# Tuning a nanobody against endoribonuclease YbeY

The target is endoribonuclease YbeY from Gammaproteobacteria: MTVPVSDETLLVVEVQVACRPAGLPSASEAEAWVRRAISASGTVFSGVREVAVRVVDSEEMRALNRDYREQDQVTNVLSFPAEPVSGLPGEAPQVLGDIVVCAERVAEEATRQGKSLADHWAHLLVHGTLHLLGYDHQVDAEAAEMEDLEARILAKYGVSDPYEVSPDSC

The starting nanobody, numbered sequentially along its chain: QVQLVESGGGLVQPGGSLRLSCVDSRSSLSTSVINWYRQAPGKERELVAALSTRGITWYADSVKGRFTISRDNAKNTVYLQMRDLKPEDTAVYYCNLRYGFFGRLSPWGQGTQVTVSS

Modelled complex:
Amino acid sequence: MTVPVSDETLLVVEVQVACRPAGLPSASEAEAWVRRAISASGTVFSGVREVAVRVVDSEEMRALNRDYREQDQVTNVLSFPAEPVSGLPGEAPQVLGDIVVCAERVAEEATRQGKSLADHWAHLLVHGTLHLLGYDHQVDAEAAEMEDLEARILAKYGVSDPYEVSPDSC
Amino acid sequence: QVQLVESGGGLVQPGGSLRLSCVDSRSSLSTSVINWYRQAPGKERELVAALSTRGITWYADSVKGRFTISRDNAKNTVYLQMRDLKPEDTAVYYCNLRYGFFGRLSPWGQGTQVTVSS
């Protein structure tokens, strides 16, 4: 029987800040959102799992998006699941992967969308984490499942549903 | 570019000890999960020891209590201390790490041969 990832010692989150914008969540806040997303997914791990979160500027994000996604443009978040290793015991320490967030793009989006910066960071960290776990939103059915889970995770901690569109004044 | 060089193998009698070394020319060991694998003739490569970035160790049942994995970040070196060696420990030993930001595996080196025989 495998042990669920409910023990804080079974998940390691490394936060690396590679830029200087103001208004970033603290490393502990970023770690907390990654932990919440993993816990809520119901994914069960037998041993230590490691995630890196890297906060980057637009120049680094554009380069990553171009080099690894063939898209020469800035995006808000990229997730890089670790390469699978055949035959690796479930109890051995493993890397889940990396989440890269563009701080400038997050701030721009929060302003444009009328969201608090903290709430937008929370959403993108949850979103990036679910991608590491294999969720996808490229197909409508998969998108609905992932978005519903994101909204439930965020709501549990007081963050409004990022996918809910308020009706315009009629 | 990660380049790992294994050393410290040799011929030893049953019950003997060896300490394997793996040297990394970069200063990234403290941010990597580090593994020791072995491959006996005609068998697939198997994981024998692992060390997480936070110092959590894991050992295969066949070596638990006899092998110890450690690292010295000042020397960019990983060690596998092997005690109470048995003939079934005979294999080529490789170190490997999941390095860099994207969890890539380091290239496999040539390994170091450990032979346990009377």

All structures and binding outcomes here come from computation, and none has been measured.

## CDR1, CDR2 and their partners around target Glu50 and Pro93

The interface with the target after Val33Ile is predicted to be far more stable. In CDR1 of the binder, Val33 rests against target Pro93 and Val95. Isoleucine keeps Pro93, gives up Val95 and reaches Glu50 and Gln94. It is branched and nonpolar like valine but one carbon larger, so it probably fills this space more snugly. This mutant becomes the reference, the design on which further swaps are made and against which they are judged.

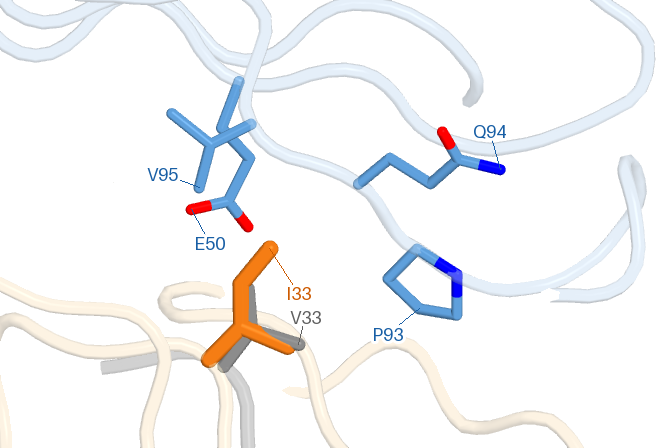
Val33Ile, with the old side chain in gray, the new one in orange, and target Glu50, Pro93, Gln94 and Val95 in blue. Only one of the repeated predictions is pictured each time, with dashes for its possible hydrogen bonds; only those that persist from model to model count as bonds in the text.

The Thr53Pro mutant loses a great deal of predicted affinity. Thr53 in CDR2 lies against target Glu50 and hydrogen bonds to it through both backbone and side chain. Proline has neither a backbone NH nor a hydroxyl to offer, which may be why no reliable binding arrangement emerges. The reference keeps its threonine.

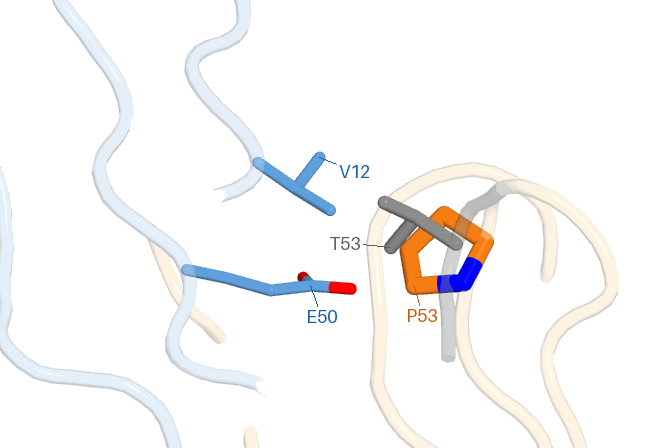
Thr53Pro beside target Val12 and Glu50.

The computed verdict on Ser52Asp/Phe102Pro is sharply reduced binding. In the reference, Ser52 in CDR2 touches target Pro93, while Phe102 in CDR3 meets target Tyr68, Phe80 and Glu83, sharing a backbone hydrogen bond with the last. The mutant cannot be placed with confidence and is dropped. A new negative charge near an acidic surface could be responsible, as could trading an aromatic ring for a rigid proline.

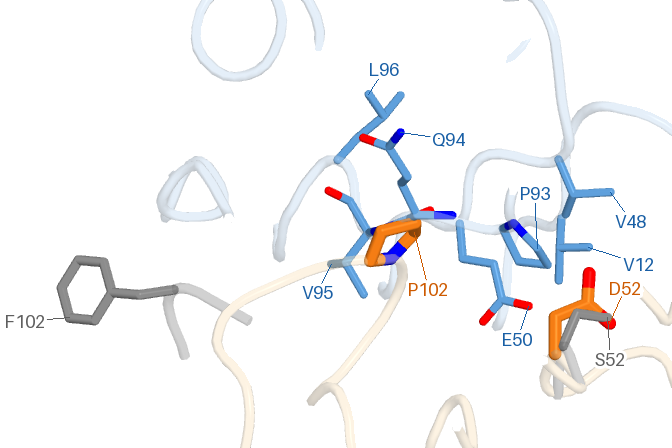
Ser52Asp/Phe102Pro laid onto the reference's pose, with target residues including Glu50, Pro93, Gln94 and Val95.

Judged against the reference, Ile33His/Arg54Trp confers much weaker predicted binding. The pair replaces the isoleucine beside target Pro93 and a CDR2 arginine that touches target Val12 and hydrogen bonds to the Val13 backbone. That arginine also sits near the like charge of target Arg35, but any relief from removing it is evidently outweighed. The mutant has no dependable pose, and neither swap is kept or can be blamed alone.

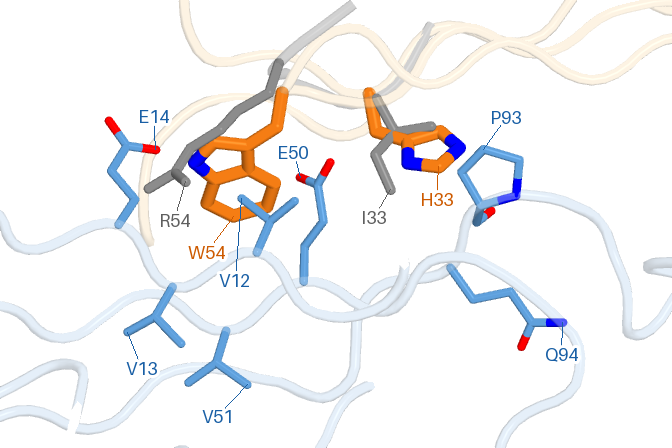
Ile33His/Arg54Trp laid onto the reference's pose, near target Val12, Val13, Glu50, Pro93 and Gln94.

As for Ile33Arg, the binder ends up binding far worse in the model. Target Glu50 might seem a natural partner for arginine, but Ile33 also fits against target Pro93 and Gln94, and without it no convincing complex forms. A long, charged side chain probably cannot reproduce that compact packing, so Ile33 stays.

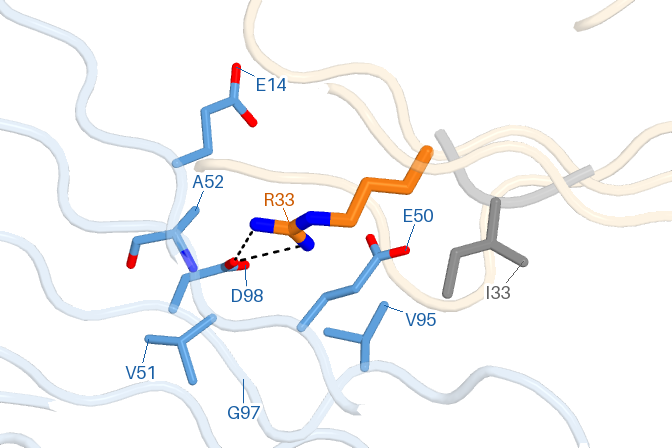
Ile33Arg among target residues including Glu14, Glu50, Val95 and Asp98.

## CDR3 beside target Phe80 and Asp98

After Phe102Trp/Gly103Leu, the interface is expected to be much less stable. The binder's Phe102 lies against target Tyr68, Phe80 and Glu83, whereas tryptophan contacts target Arg54 instead and loses the backbone bond to Glu83. Gly103 only grazes target Ala82 and Val95, and leucine finds no steady partner. Binder Leu105 also leaves target Val85. The combined bulk seems to displace the loop, and both swaps are discarded.

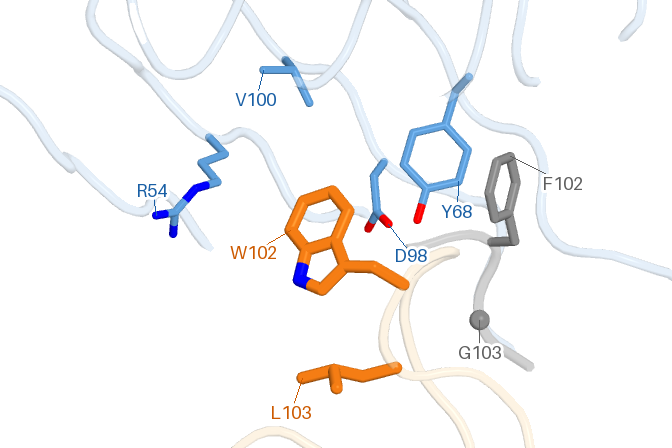
Phe102Trp/Gly103Leu, with the old binder laid onto the new pose beside target Arg54, Tyr68, Asp98 and Val100.

The Gly100Lys mutant roughly keeps its predicted affinity. Glycine at this CDR3 position just brushes target Asp98, while lysine forms a salt bridge with target Glu14. Meanwhile, binder Phe101 loses contact with target Val100. The gain and loss may cancel, or the salt bridge may barely repay the cost of pulling two charges out of water. The reference is unchanged.

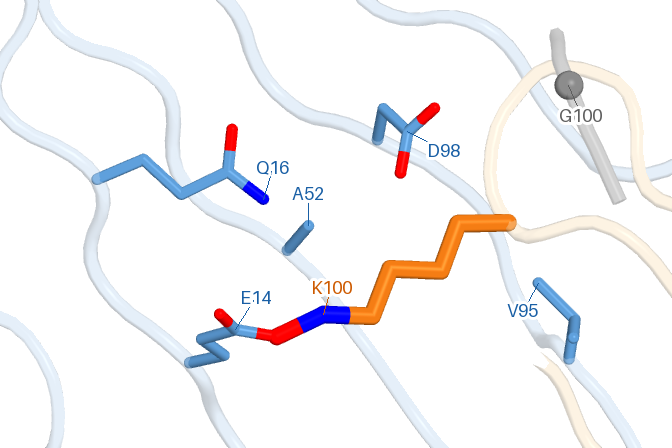
Gly100Lys, with the old binder laid onto the new pose near target Glu14, Gln16 and Asp98.

The verdict on Phe101Leu is essentially unchanged predicted binding. In the reference, this CDR3 ring touches target Leu64, Phe80, Asp98 and Val100, and leucine retains only Asp98. That so much contact can go at so little cost suggests the ring contributes less than its position implies. With no gain, the swap is not carried forward.

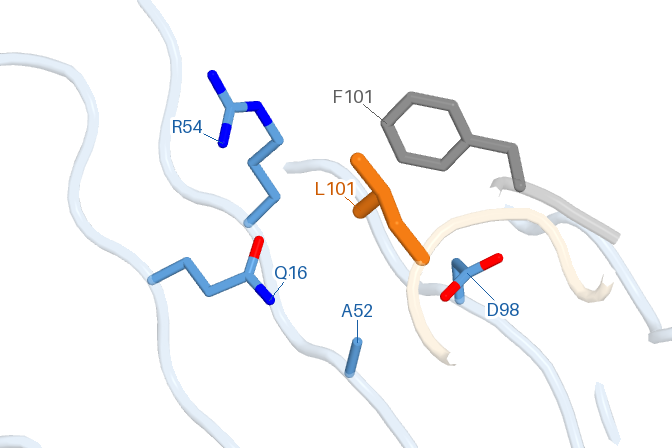
Phe101Leu, with the old binder laid onto the new pose beside target Gln16, Ala52, Arg54 and Asp98.

## Around target Pro93, Val95 and Val48

Compared with the reference, Ala50Gly/Gly103Asn confers greatly diminished binding in the model. Ala50 in CDR2 sets its methyl group against target Pro93, and glycine removes that group. Asparagine adds a polar side chain where Gly103 skims target Ala82 and Val95. Either lost packing or new crowding could matter, but there is no trustworthy pose to inspect. The pair is set aside.

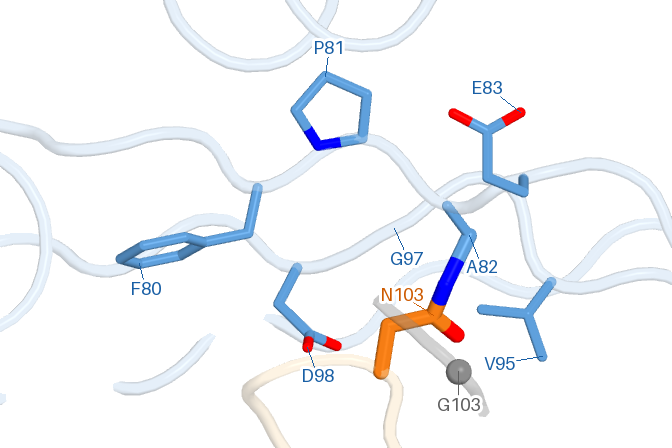
The Gly103Asn swap near target Phe80, Ala82, Glu83, Val95 and Asp98.

With Phe102Leu/Gly103His, the binder is predicted to bind about as well as before. Leu102 still meets target Tyr68 and Phe80, while its other contact and its backbone hydrogen bond move from target Glu83 to Asp98. His103 leans on target Val95 and also hydrogen bonds to Asp98, which binder Phe101 no longer touches. Position 102 apparently need not be aromatic, at least with histidine next door. The reference stays as it is.

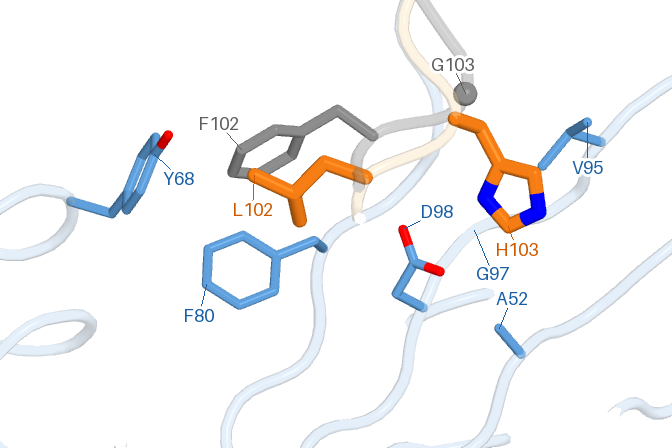
Phe102Leu/Gly103His, with the old binder laid onto the new pose near target Tyr68, Phe80, Val95 and Asp98.

The modelled interface after Ala50Met/Ile56Phe is far less stable. Both swaps enlarge CDR2 side chains that already meet the target, Ala50 at target Pro93 and Ile56 at target Val48. The mutant finds no well-defined position and is dropped. Overfilling is a reasonable guess, though the pair does not reveal which site objects.

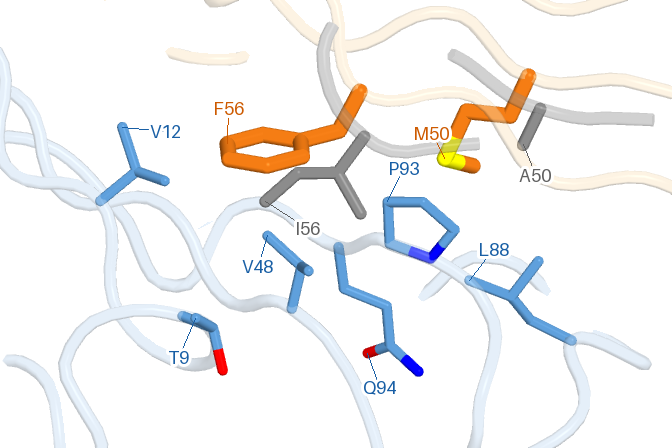
Ala50Met/Ile56Phe with target residues including Val48, Leu88 and Pro93.

The Thr53Asp/Ile56Val mutant suffers a large loss of predicted affinity. Aspartate puts a negative charge where the binder's threonine hydrogen bonds to target Glu50, itself negative, and valine shortens the side chain that reaches target Val48. Repulsion is a plausible cause, but the binding geometry is uncertain and the trimmed contact could contribute. Neither swap is kept.

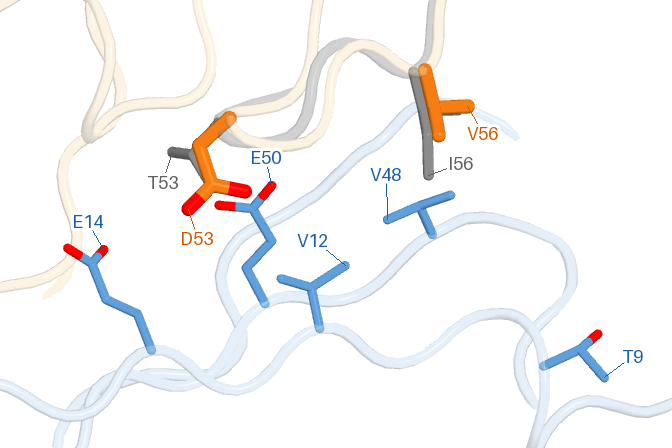
Thr53Asp/Ile56Val near target Val12, Glu14, Val48 and Glu50.

## CDR3 along target Glu83 and Val95

The computed verdict on Gly103Leu alone is reduced binding. Leucine settles against target Val95, which glycine scarcely reaches, but binder Arg98 loses its hydrogen bond to the backbone of target Glu83. The new side chain may nudge the loop enough to cost more than it adds. Gly103 remains.

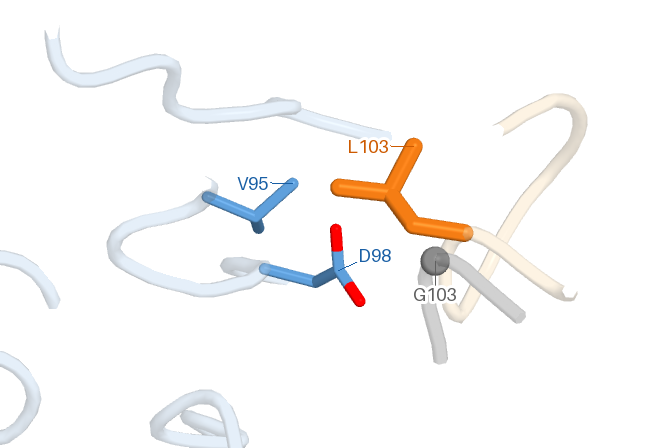
Gly103Leu, with the old binder laid onto the new pose beside target Val95 and Asp98.

Judged against the reference, Arg98Tyr/Gly100Leu confers improved predicted binding. The binder's Arg98 touches target Val95 and hydrogen bonds to the Glu83 backbone. Tyrosine bonds to the Val95 backbone instead and spreads across target Val85, Leu88, Gln94 and Val95, a largely nonpolar patch that should suit an aromatic ring.

Leu100, replacing a glycine that hardly meets the target, covers target Glu14, Glu50, Ala52 and Val95. Both swaps add packing, so the credit cannot be assigned to either one. They join Ile33 in the new reference.

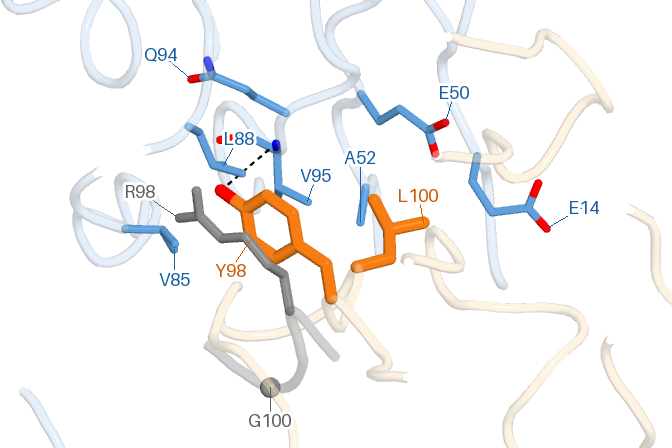
Arg98Tyr/Gly100Leu against target Glu14, Glu50, Ala52, Val85, Leu88, Gln94 and Val95.

## The target Glu50 contact and the surrounding loops

As for Thr53Leu/Ile56Phe, the binder is expected to bind far worse. Leu53 keeps the packing and backbone hydrogen bond with target Glu50 but cannot make threonine's side-chain bond. Phe56 holds on to target Val48 and adds Thr9, while binder Tyr98 loses its bond to the target Val95 backbone. The extra nonpolar contact does not appear to make up for the missing hydrogen bonds, and the pair is dropped.

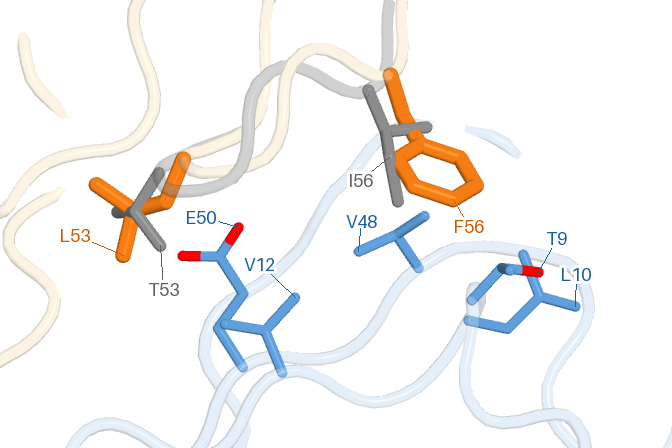
Thr53Leu/Ile56Phe near target Thr9, Val48 and Glu50.

The interface after Leu29Val is predicted to be about as stable as before. Neither side chain at this CDR1 position makes lasting contact with the target, which fits a neutral result for a modest change in size. The reference keeps leucine.

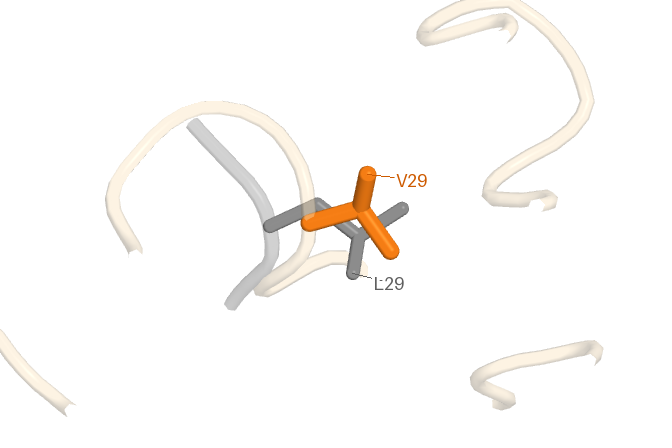
Leu29Val, with no target residue close enough to be drawn.

The Thr53Ile mutant loses much of its computed affinity. Isoleucine is branched like threonine and preserves both the packing and the backbone hydrogen bond with target Glu50, but it has no hydroxyl. The side-chain bond disappears, and binder Tyr98 again loses its bond to target Val95. This single swap suggests that threonine's hydroxyl, perhaps together with its small size, helps seat the binder. Thr53 stays.

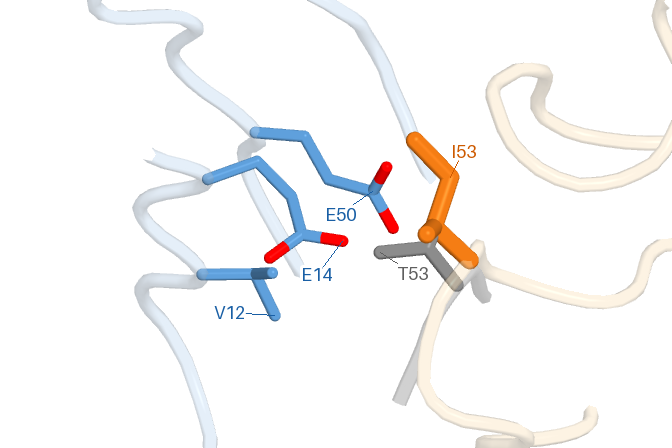
Thr53Ile beside target Val12, Glu14 and Glu50.

The verdict on Leu29Val/Phe101Ile is improved predicted binding. Val29 still has no steady target partner. In the current reference, Phe101 touches target Gln16, Ala52, Arg54 and Asp98; isoleucine keeps only Arg54, and binder Leu100 also lets go of target Ala52. Because Leu29Val is neutral alone, the gain probably comes from Phe101Ile or from the combination, though the contacts do not explain it. Both swaps are carried forward.

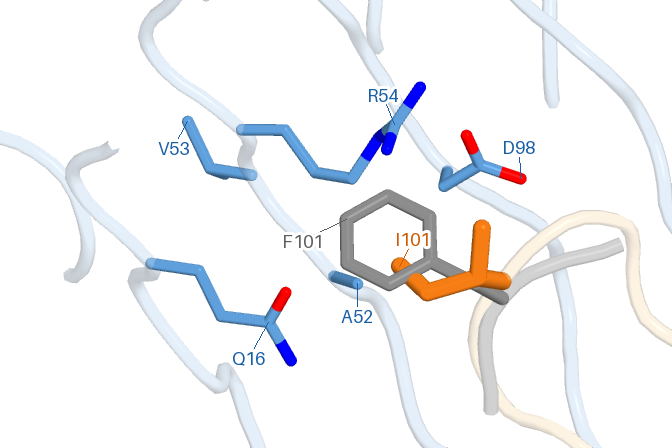
The Phe101Ile swap near target Gln16, Ala52, Arg54 and Asp98.

## The whole interface

The best design overall carries Leu29Val/Val33Ile/Arg98Tyr/Gly100Leu/Phe101Ile. It is predicted to bind far better than the starting nanobody, and its interface is modelled with confidence.

Its sequence is: QVQLVESGGGLVQPGGSLRLSCVDSRSSVSTSIINWYRQAPGKERELVAALSTRGITWYADSVKGRFTISRDNAKNTVYLQMRDLKPEDTAVYYCNLYYLIFGRLSPWGQGTQVTVSS

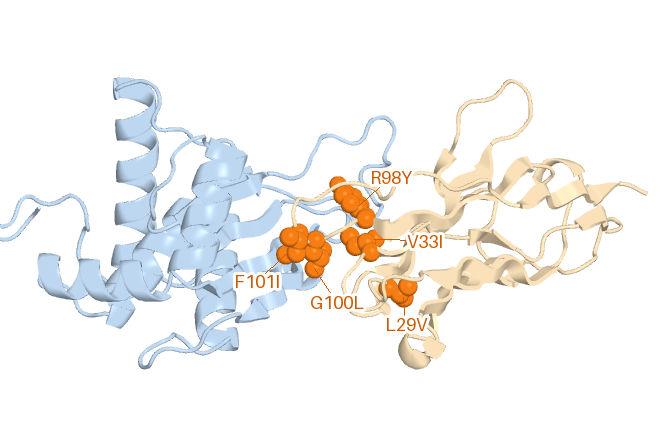
The whole final complex, with the target in pale blue, the binder in pale orange and the side chains that differ from the start as orange spheres.

In CDR1 and CDR2, the predictions favor a close fit around target Pro93 and Glu50. Binder position 33 does best with isoleucine, and position 53 with threonine, whose backbone and hydroxyl both bond to target Glu50. Every mutant that replaces this threonine fares far worse. Binder Ala50, Ser52, Arg54 and Ile56 are sensible to keep, although they change only in pairs and their individual importance is unresolved. Binder Leu47 and Trp58, both untested, cover the target loop around Pro89.

In CDR3, the predictions favor tyrosine at 98 together with leucine at 100, extending the packing from target Val85 and Leu88 across to Glu14 and Glu50. Binder position 101 needs no aromatic ring: leucine is tolerated, and isoleucine is preferred alongside Val29. Position 102 suits a hydrophobic side chain that stays on target Tyr68 and Phe80, either phenylalanine or leucine paired with His103. Otherwise, glycine is the safer choice at 103, and in the final complex it shares a backbone hydrogen bond with target Glu83.

The predictions argue against arginine at binder position 33, losing the hydroxyl at 53, enlarging 50 and 56 together, and leucine at 103. On this surface, a new salt bridge or extra contact does not reliably improve modelled binding, so each is best weighed against what it displaces elsewhere.